# Fitting a minibinder to a DUF1707 domain-containing protein

The surface covered by this 64-residue minibinder is a row of neighboring β-strands on a DUF1707 domain-containing protein. Many of the strand residues are small, while the adjoining loops present histidines and a tryptophan. All structures and effects on binding were predicted computationally, not measured.

Target sequence: MSAPENPPSLRASDADRDRTIDVLRGAVSDGRLDPAEFDERLTAALTARTMEALSALTADLGASPAVSPPAVPVPDRLTIRERHGSVRREGPWTLPRRLEVRTAWSGVLLDLTSAVRGASELVIELKVSGGAIELLLAPGMEVDANELSARHSAVSIDRAPGDNVPETLRVRVVGRIKHGHLVARWQGRD

Starting binder: SNYSRELDEPLTPEQWETVARIFDLFYSQEPITAEGFEEFMRMIYEAYERGGMEELERILRALQ

Predicted structure:
């Protein structure tokens, strides 16, 4: 007897495969999968043609909602210190609850698009004199900079993509910036 | 002395004020990216190597 929930095999879309791959990537980041097992399941996900095939690849990994539950201890605080330099945080780095940015005359890139999220809110506290702070965000991430004190500075927060996209992370930018620029941009939109 | 990554020999507050004025005039119209800022500082370092604060003041005058 075929399964009644998705007969006779609901076809998978490219978006369905992408969501499955995101679950697999998260499972590597939190240690539920090792790299070899990830590669095996990734290959199967890329060639899967049905929702049943995709579901089987994540069945032992638990539910993967739009907001992933914490799988790694969430650091309470991380501090970036830099003077006359360059700082880049990219790839699957783990977001703290509070990120303090204490920089002078530096370029800082915070790429959140692949970051590992253990909480629903990130507070970025700026203590910046000179330089540029660039945030790269994914759909479903929201930015609030209403509490940021800015002097001799420019703040540009692009329009977040996708009306009605569920919020997966709230980024609150606070503190102060002087002689500096803050740019928030969203990747992955058309 | 120049711009030090070790931060042992920082510029004076007055010298940093000159850099700030150049920065504000260069980018008065729109914010820049982190990469764009790195290019700005490279220009500042090269100017300082070329002629110290006198060269930076010349750049500031040219922007005003």

In the starting model, the binder's first helix lay against target His84, Trp105, His179 and His181. A loop then crossed the strands near target Val183, and the second helix reached Ser86, Gly107 and Ala132. Each variant was made from, and compared with, the best design up to that point, called the parent sequence.

## 1. Leu7→Ala/Phe37→Trp

With Leu7→Ala/Phe37→Trp, predicted binding worsened. Binder Leu7, in the N-terminal loop, had only grazed target His84, whereas Phe37 in the second helix had rested against Trp105, Ser106, Gly131 and Ala132. The variant could not be placed reliably on the target. Tryptophan may have been too bulky there, though the substitutions were not separated.

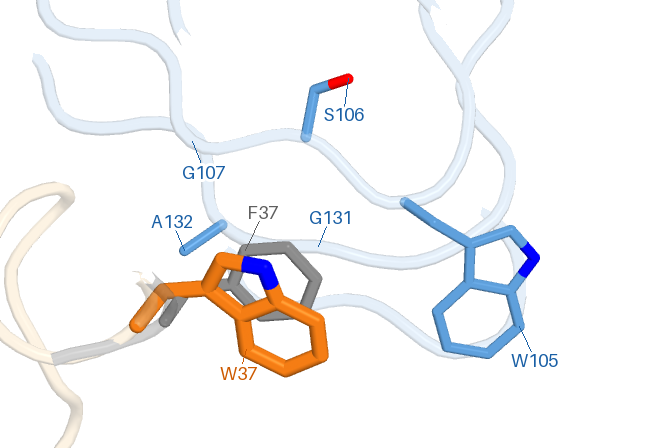
Binder Phe37→Trp, with the old side chain in gray, the new in orange, and target residues including Trp105 and Ala132 in blue. In every panel, a dashed line is a polar contact in that particular model; the text counts only contacts that most of the models share.

## 2. Ala20→Ile/Phe23→Trp

Under Ala20→Ile/Phe23→Trp, predicted affinity hardly moved. Both first-helix positions kept their target partners: Trp105 and His179 for Ile20, and those plus His181 for Trp23. The indole also reached Gly131 and hydrogen-bonded to the His179 backbone, while binder Tyr27 gained a backbone hydrogen bond with His181. The extra contacts brought no net benefit, and the parent sequence stayed.

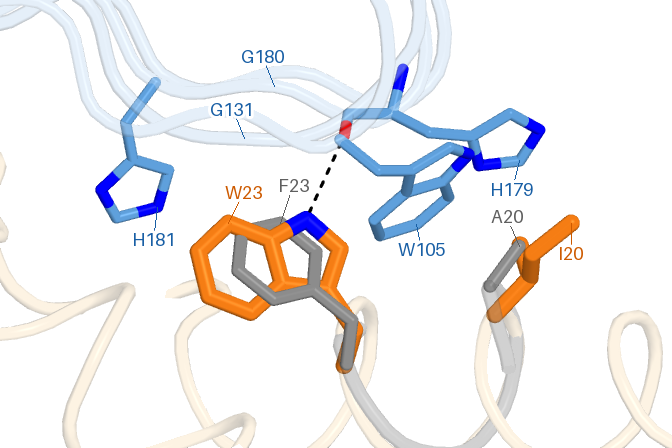
Binder Ala20→Ile/Phe23→Trp beside target Trp105, Gly131, His179 and His181.

## 3. Trp16→Leu/Ala34→Glu

Computed against the parent sequence, Trp16→Leu/Ala34→Glu was strongly negative for binding. Binder Trp16 in the first helix had covered target His84 and Trp105, and Ala34 in the second had sat over Gly107, with a backbone hydrogen bond to Glu134. No dependable complex emerged. A carboxylate near Glu134 could have been repelled, but losing the indole may also have mattered.

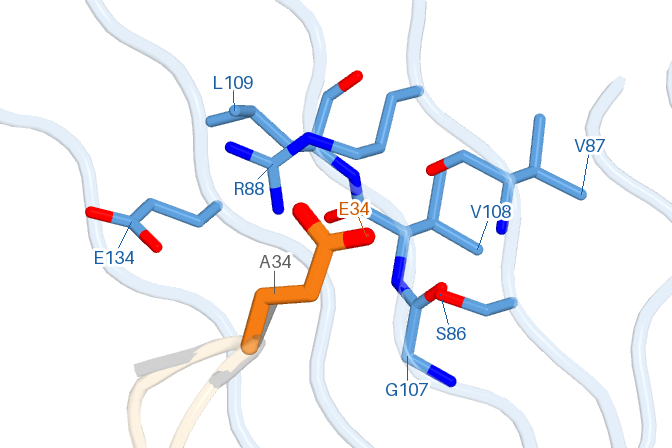
Binder Ala34→Glu, overlaid on the parent's pose, near target Arg88, Gly107 and Glu134.

## 4. Ala20→Gln/Met41→Ser

The Ala20→Gln/Met41→Ser variant's predicted grip was far looser than before. Binder Ala20 had nestled against target Trp105 and His179, and Met41 in the second helix had brushed Trp105. The variant's position was uncertain. Both substitutions made the surroundings of that tryptophan more polar, a plausible cost.

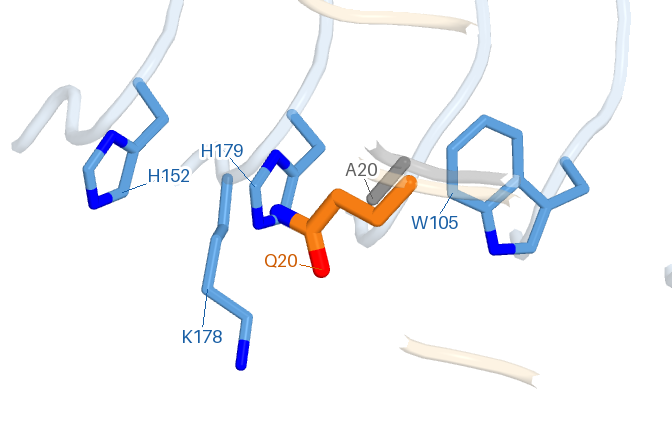
Binder Ala20→Gln, overlaid on the parent's pose, near target Trp105 and His179.

## 5. Pro31→Tyr

In the Pro31→Tyr variant, the binder's modelled hold was essentially unchanged. The loop proline had touched target Ala154, Ser156, His181 and Val183, of which tyrosine kept only Ala154 and Ser156. Binder Tyr27 also left His181, while binder Tyr3 and Ala34 gained contact with Ser86 and Leu109, respectively. Gains and losses may have cancelled, and the substitution was not kept.

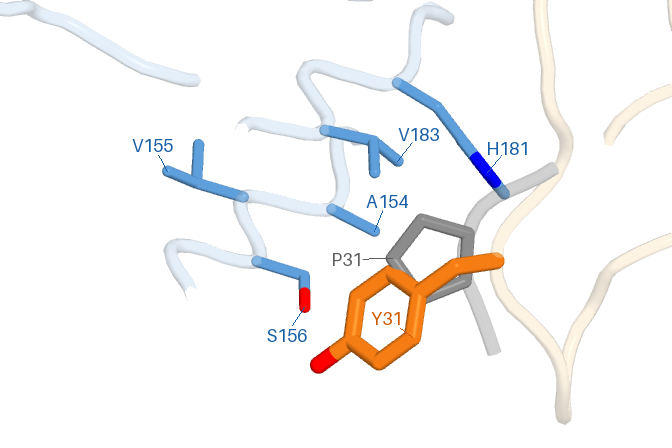
Binder Pro31→Tyr beside target Ala154, Ser156, His181 and Val183.

## 6. Phe37→Glu

Modelled with the target, the Phe37→Glu variant appeared to be a much weaker binder. The phenyl ring had lain against target Trp105 and the small residues Ser106, Gly131 and Ala132, and without it no convincing arrangement was found. Glutamate probably suited this patch poorly, since burying a charge without a partner is costly.

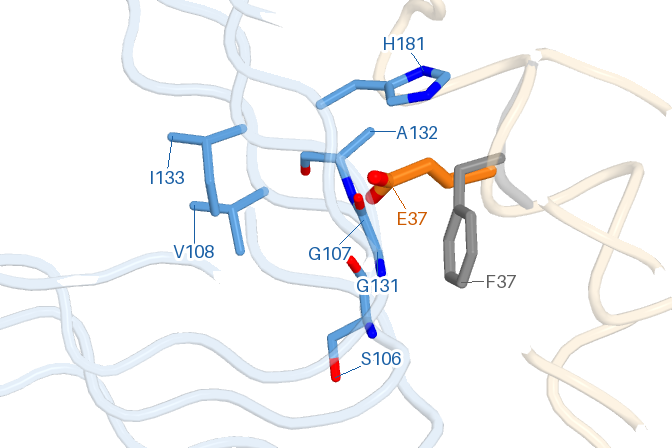
Binder Phe37→Glu, overlaid on the parent's pose, near target Ser106, Gly131 and Ala132.

## 7. Phe23→Pro

The predicted consequence of Phe23→Pro was poorer binding. Binder Phe23 had sat among the rings of target Trp105, His179 and His181, and the variant had no well-defined placement. Proline removes that aromatic surface and lacks the backbone NH a helix uses, so either packing or helix shape could have suffered.

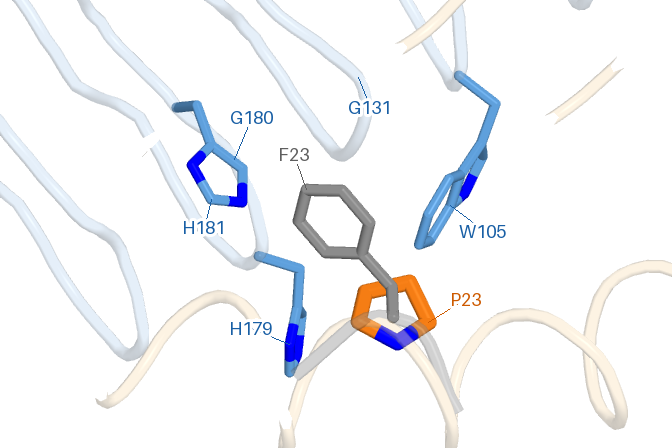
Binder Phe23→Pro beside target Trp105, His179 and His181.

## 8. Ala34→Met

Under Ala34→Met, predicted affinity moved upward. Methionine kept alanine's contact with target Gly107 and the backbone hydrogen bond to Glu134, and extended across Ser86, Arg88, Val108 and Leu109. Binder Phe37 also reached Gly107, and binder Glu38 formed a salt bridge with Arg88.

Because glycine has no side chain, it leaves room above a strand, which the long, flexible methionine probably filled better than alanine. This variant became the parent sequence.

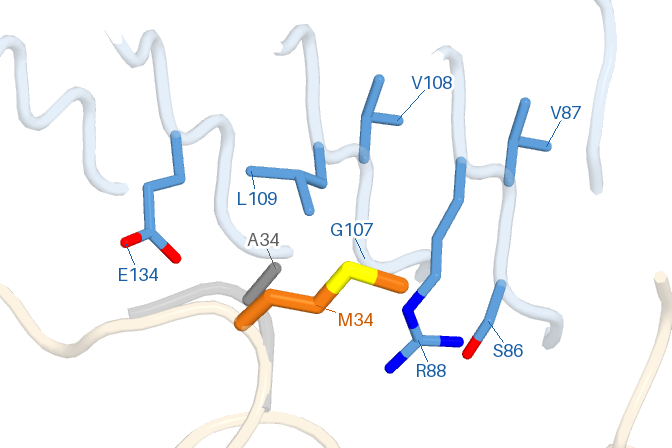
Binder Ala34→Met among target Ser86, Arg88, Gly107, Leu109 and Glu134.

## 9. Phe23→Trp/Phe37→Leu

Compared with the new parent sequence, Phe23→Trp/Phe37→Leu was negative for computed binding. The binder's two phenylalanines had both adjoined target Trp105, and the variant's contacts could not be established. Trp23 had been tolerated alongside Ile20 in variant 2, so suspicion fell on Leu37, which lacks a flat ring, although it was never tested alone.

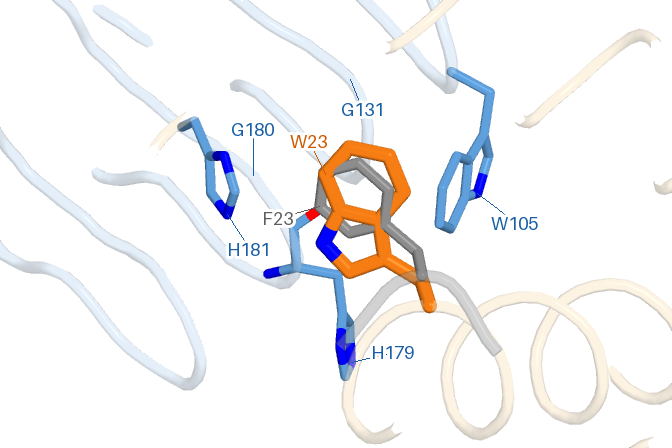
Binder Phe23→Trp beside target Trp105, His179 and His181.

## 10. Trp16→Lys/Ala20→Gln

The Trp16→Lys/Ala20→Gln variant was predicted to grip more loosely. Together, the original first-helix residues had offered a largely nonpolar face to target His84, Trp105 and His179. With charged and polar replacements, the binder found no reliable position. Either substitution could have spoiled that face.

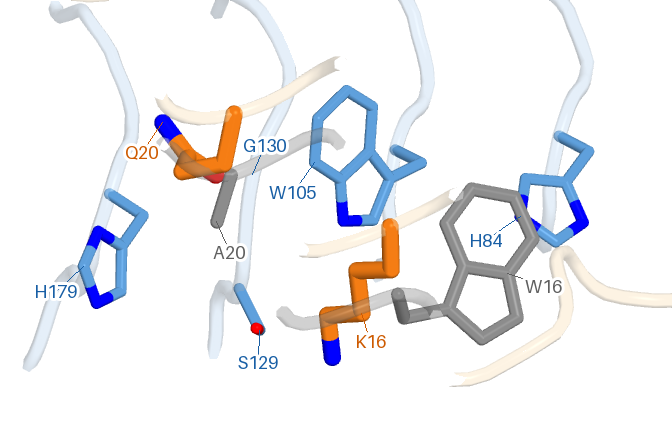
Binder Trp16→Lys/Ala20→Gln near target His84, Trp105 and His179.

## 11. Tyr3→Glu/Pro31→Leu

In the Tyr3→Glu/Pro31→Leu variant, the predicted hold was weaker. Binder Tyr3, near the N-terminus, had skimmed target His84, Gly85 and Ser86, while Pro31 had covered the patch around Ser156 and Val183. Neither replacement kept a consistent contact. Binder Met34 also lost its Ser86 contact and Glu134 hydrogen bond, and binder Glu38 its salt bridge, suggesting a disturbance that spread beyond the loops.

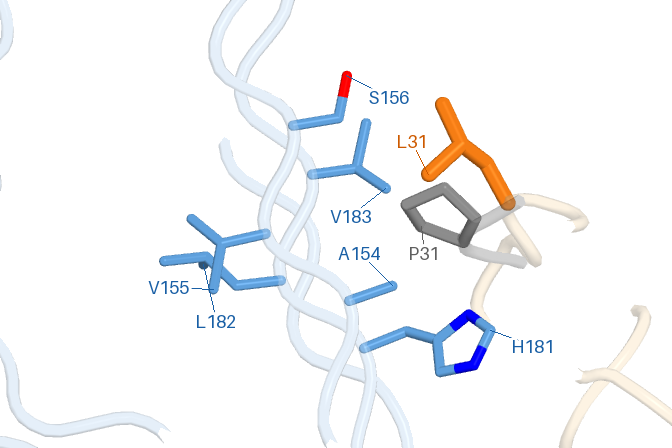
Binder Pro31→Leu beside target Ala154, Ser156, His181 and Val183.

## 12. Ala20→Asp/Ser28→Pro

In the modelled complex, Ala20→Asp/Ser28→Pro looked far weaker. Binder Ala20 had met target Trp105 and His179, whereas the loop residue Ser28 had no lasting target contact. The variant gave no trustworthy binding geometry. Aspartate may have pressed a charge against the indole, or proline may have distorted the loop.

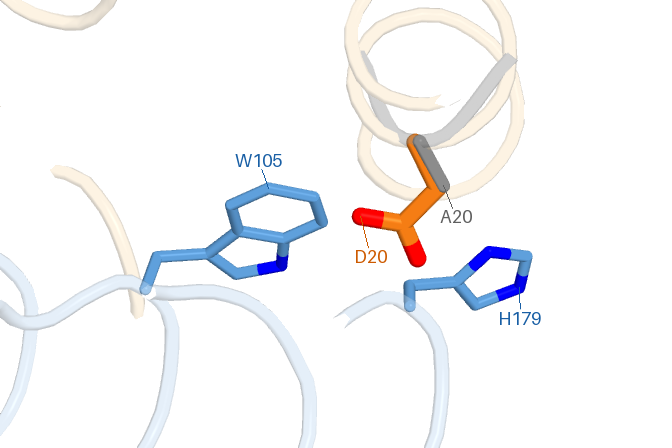
Binder Ala20→Asp, overlaid on the parent's pose, beside target Trp105 and His179.

## 13. Phe23→Gln

With Phe23→Gln, binding was predicted to worsen. Glutamine still touched target His181 and even hydrogen-bonded to it, but gave up Trp105 and His179. Neighboring binder Asp24 lost its hydrogen bond to His179 as well. The new polar interaction apparently could not replace the broad coverage of a ring.

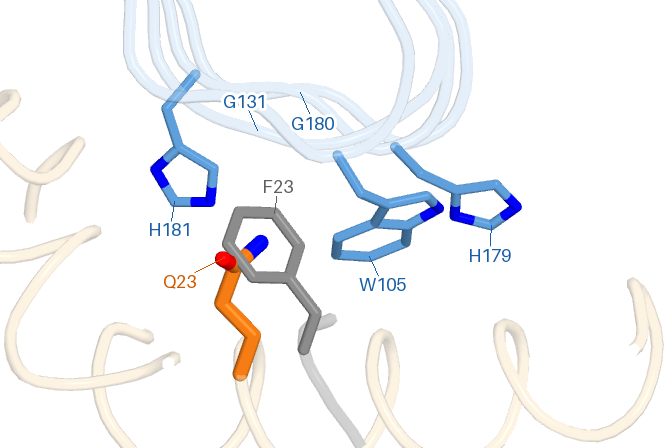
Binder Phe23→Gln beside target Trp105, His179 and His181.

## 14. Trp16→Lys

Under Trp16→Lys alone, computed affinity fell. The contacts with target His84 and Trp105 disappeared, and the lysine ended up close to target Arg83, another positive charge. Lost packing and repulsion probably both contributed. This substitution was therefore unfavorable even without the Gln20 that accompanied it in variant 10.

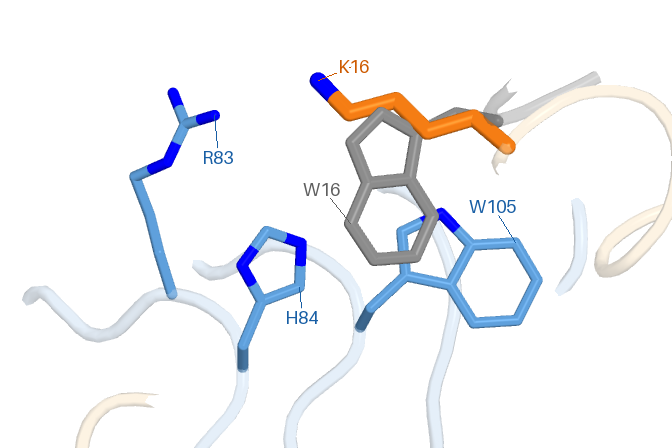
Binder Trp16→Lys near target Arg83, His84 and Trp105.

## 15. Asp8→Ser

Set against the parent sequence, Asp8→Ser was about flat for predicted binding and was not kept. Neither residue at this binder loop position engaged the target consistently. The salt bridge from binder Glu38 to target Arg88 vanished without evident cost, hinting that it had contributed little to the gain in variant 8.

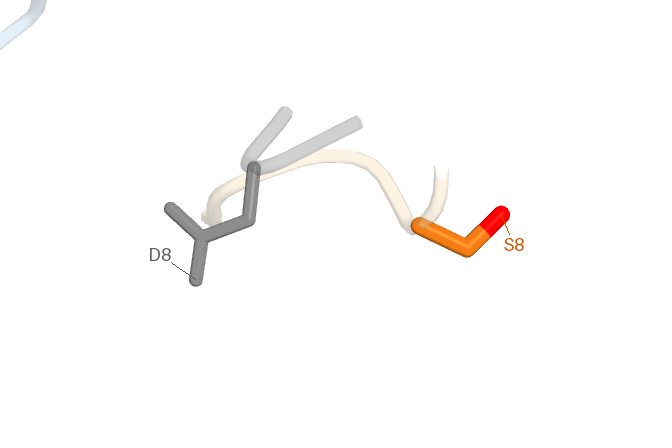
Binder Asp8→Ser, with the old binder overlaid on the new pose and no target residue near enough to draw.

## 16. Ala20→Ser

The Ala20→Ser variant's modelled grip was looser than before. Serine touched target Trp105 and His179 just as alanine had, so the contacts did not explain the decline. A partly buried hydroxyl, or serine's lower preference for helices, could have been responsible.

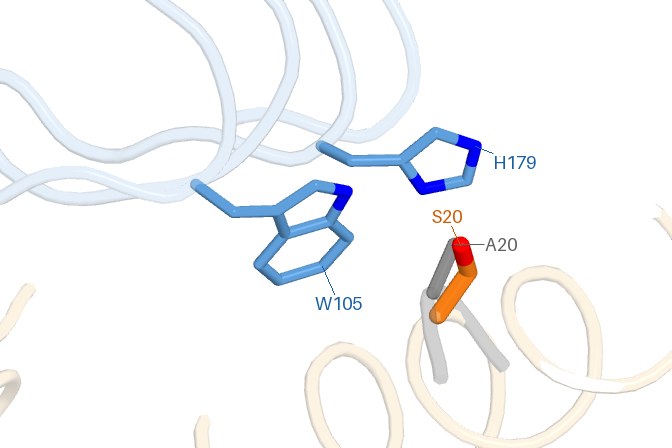
Binder Ala20→Ser beside target Trp105 and His179.

## 17. Pro31→Leu/Phe37→Pro

In the Pro31→Leu/Phe37→Pro variant, the expected hold was much weaker. Binder Pro31 had lain over target Val183 and its neighbors, and Phe37 had spanned the patch from Trp105 to Ala132. No credible placement remained. Trading the ring for proline inside a helix was probably damaging, though Leu31 had also appeared in the unfavorable variant 11.

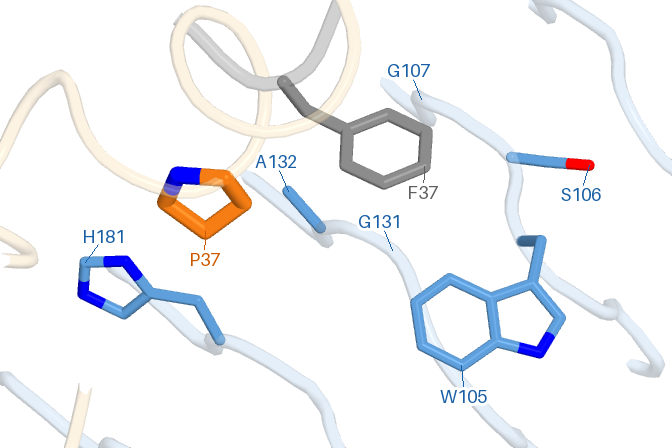
Binder Phe37→Pro near target Trp105, Gly107, Gly131 and Ala132.

## 18. Trp16→Met/Glu30→Gln

Modelled with the target, Trp16→Met/Glu30→Gln appeared to be a much stronger binder, and both substitutions were kept. Met16 retained the contacts with target His84 and Trp105, and Gln30 in the connecting loop only grazed His181, as glutamate had.

The new interactions arose at the binder's N-terminus. Ser1 and Tyr3 formed backbone-to-backbone hydrogen bonds with target Ser86 and His84, respectively, and Tyr3 also hydrogen-bonded to Ser86. Binder Val19 lost contact with Trp105. The slimmer methionine may have let the tail settle against the target, or removing the charge at position 30 may have helped. Neither substitution was tested alone.

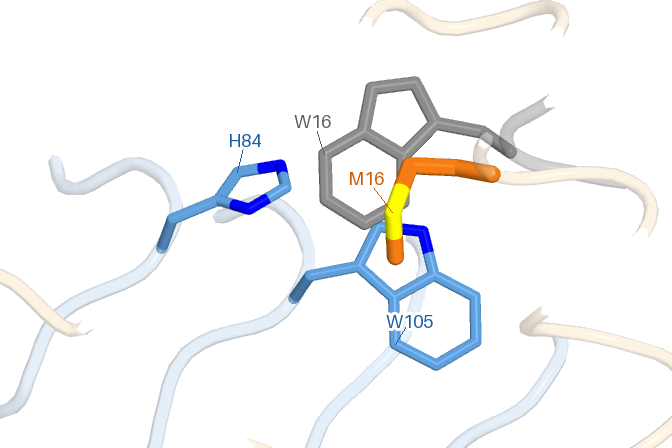
Binder Trp16→Met beside target His84 and Trp105.

## What this target wants from a binder

The best design was variant 18, which carried Trp16→Met/Glu30→Gln/Ala34→Met. It was predicted to bind far better than the start, with a confidently modelled interface.

Final binder: SNYSRELDEPLTPEQMETVARIFDLFYSQQPITMEGFEEFMRMIYEAYERGGMEELERILRALQ

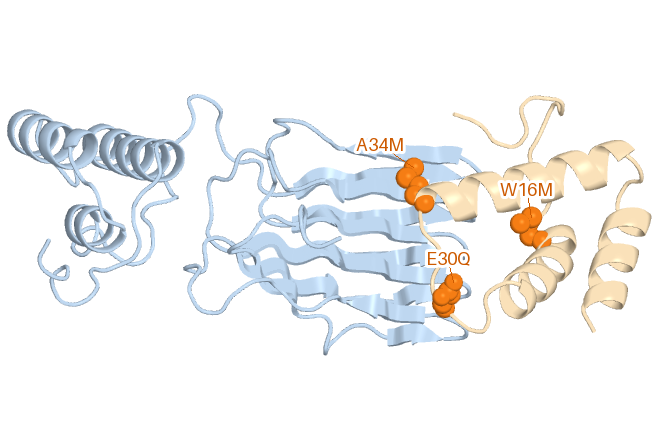
The final complex, with the target in pale blue, the binder in pale orange, and the side chains changed from the start as orange spheres.

The predictions favored a nonpolar collar around target Trp105, built from binder positions 16, 20, 23 and 37. Position 37 did best as phenylalanine, and every variant that replaced it fared worse. Position 23 favored an aromatic ring able to reach target His179 and His181 too. Alanine suited position 20, where isoleucine was tolerated alongside Trp23. Position 16 accommodated tryptophan or, together with Gln30, methionine.

Over the strands, the clearest single gain came from a long, nonpolar methionine at binder position 34, above target Gly107. Binder Pro31 covered the patch near target Val183, although tyrosine served about as well. Hydrogen bonds ringed the final interface, running from the binder's N-terminus to target His84 and Ser86, from Asp24 to His179, and from Tyr45 to His84.

The predictions argued against charge at binder position 37, polar side chains at 20 and 23, lysine at 16 near target Arg83, and proline at the helical contact positions. They favored preserving the cover over the target's rings while filling the space above its small strand residues.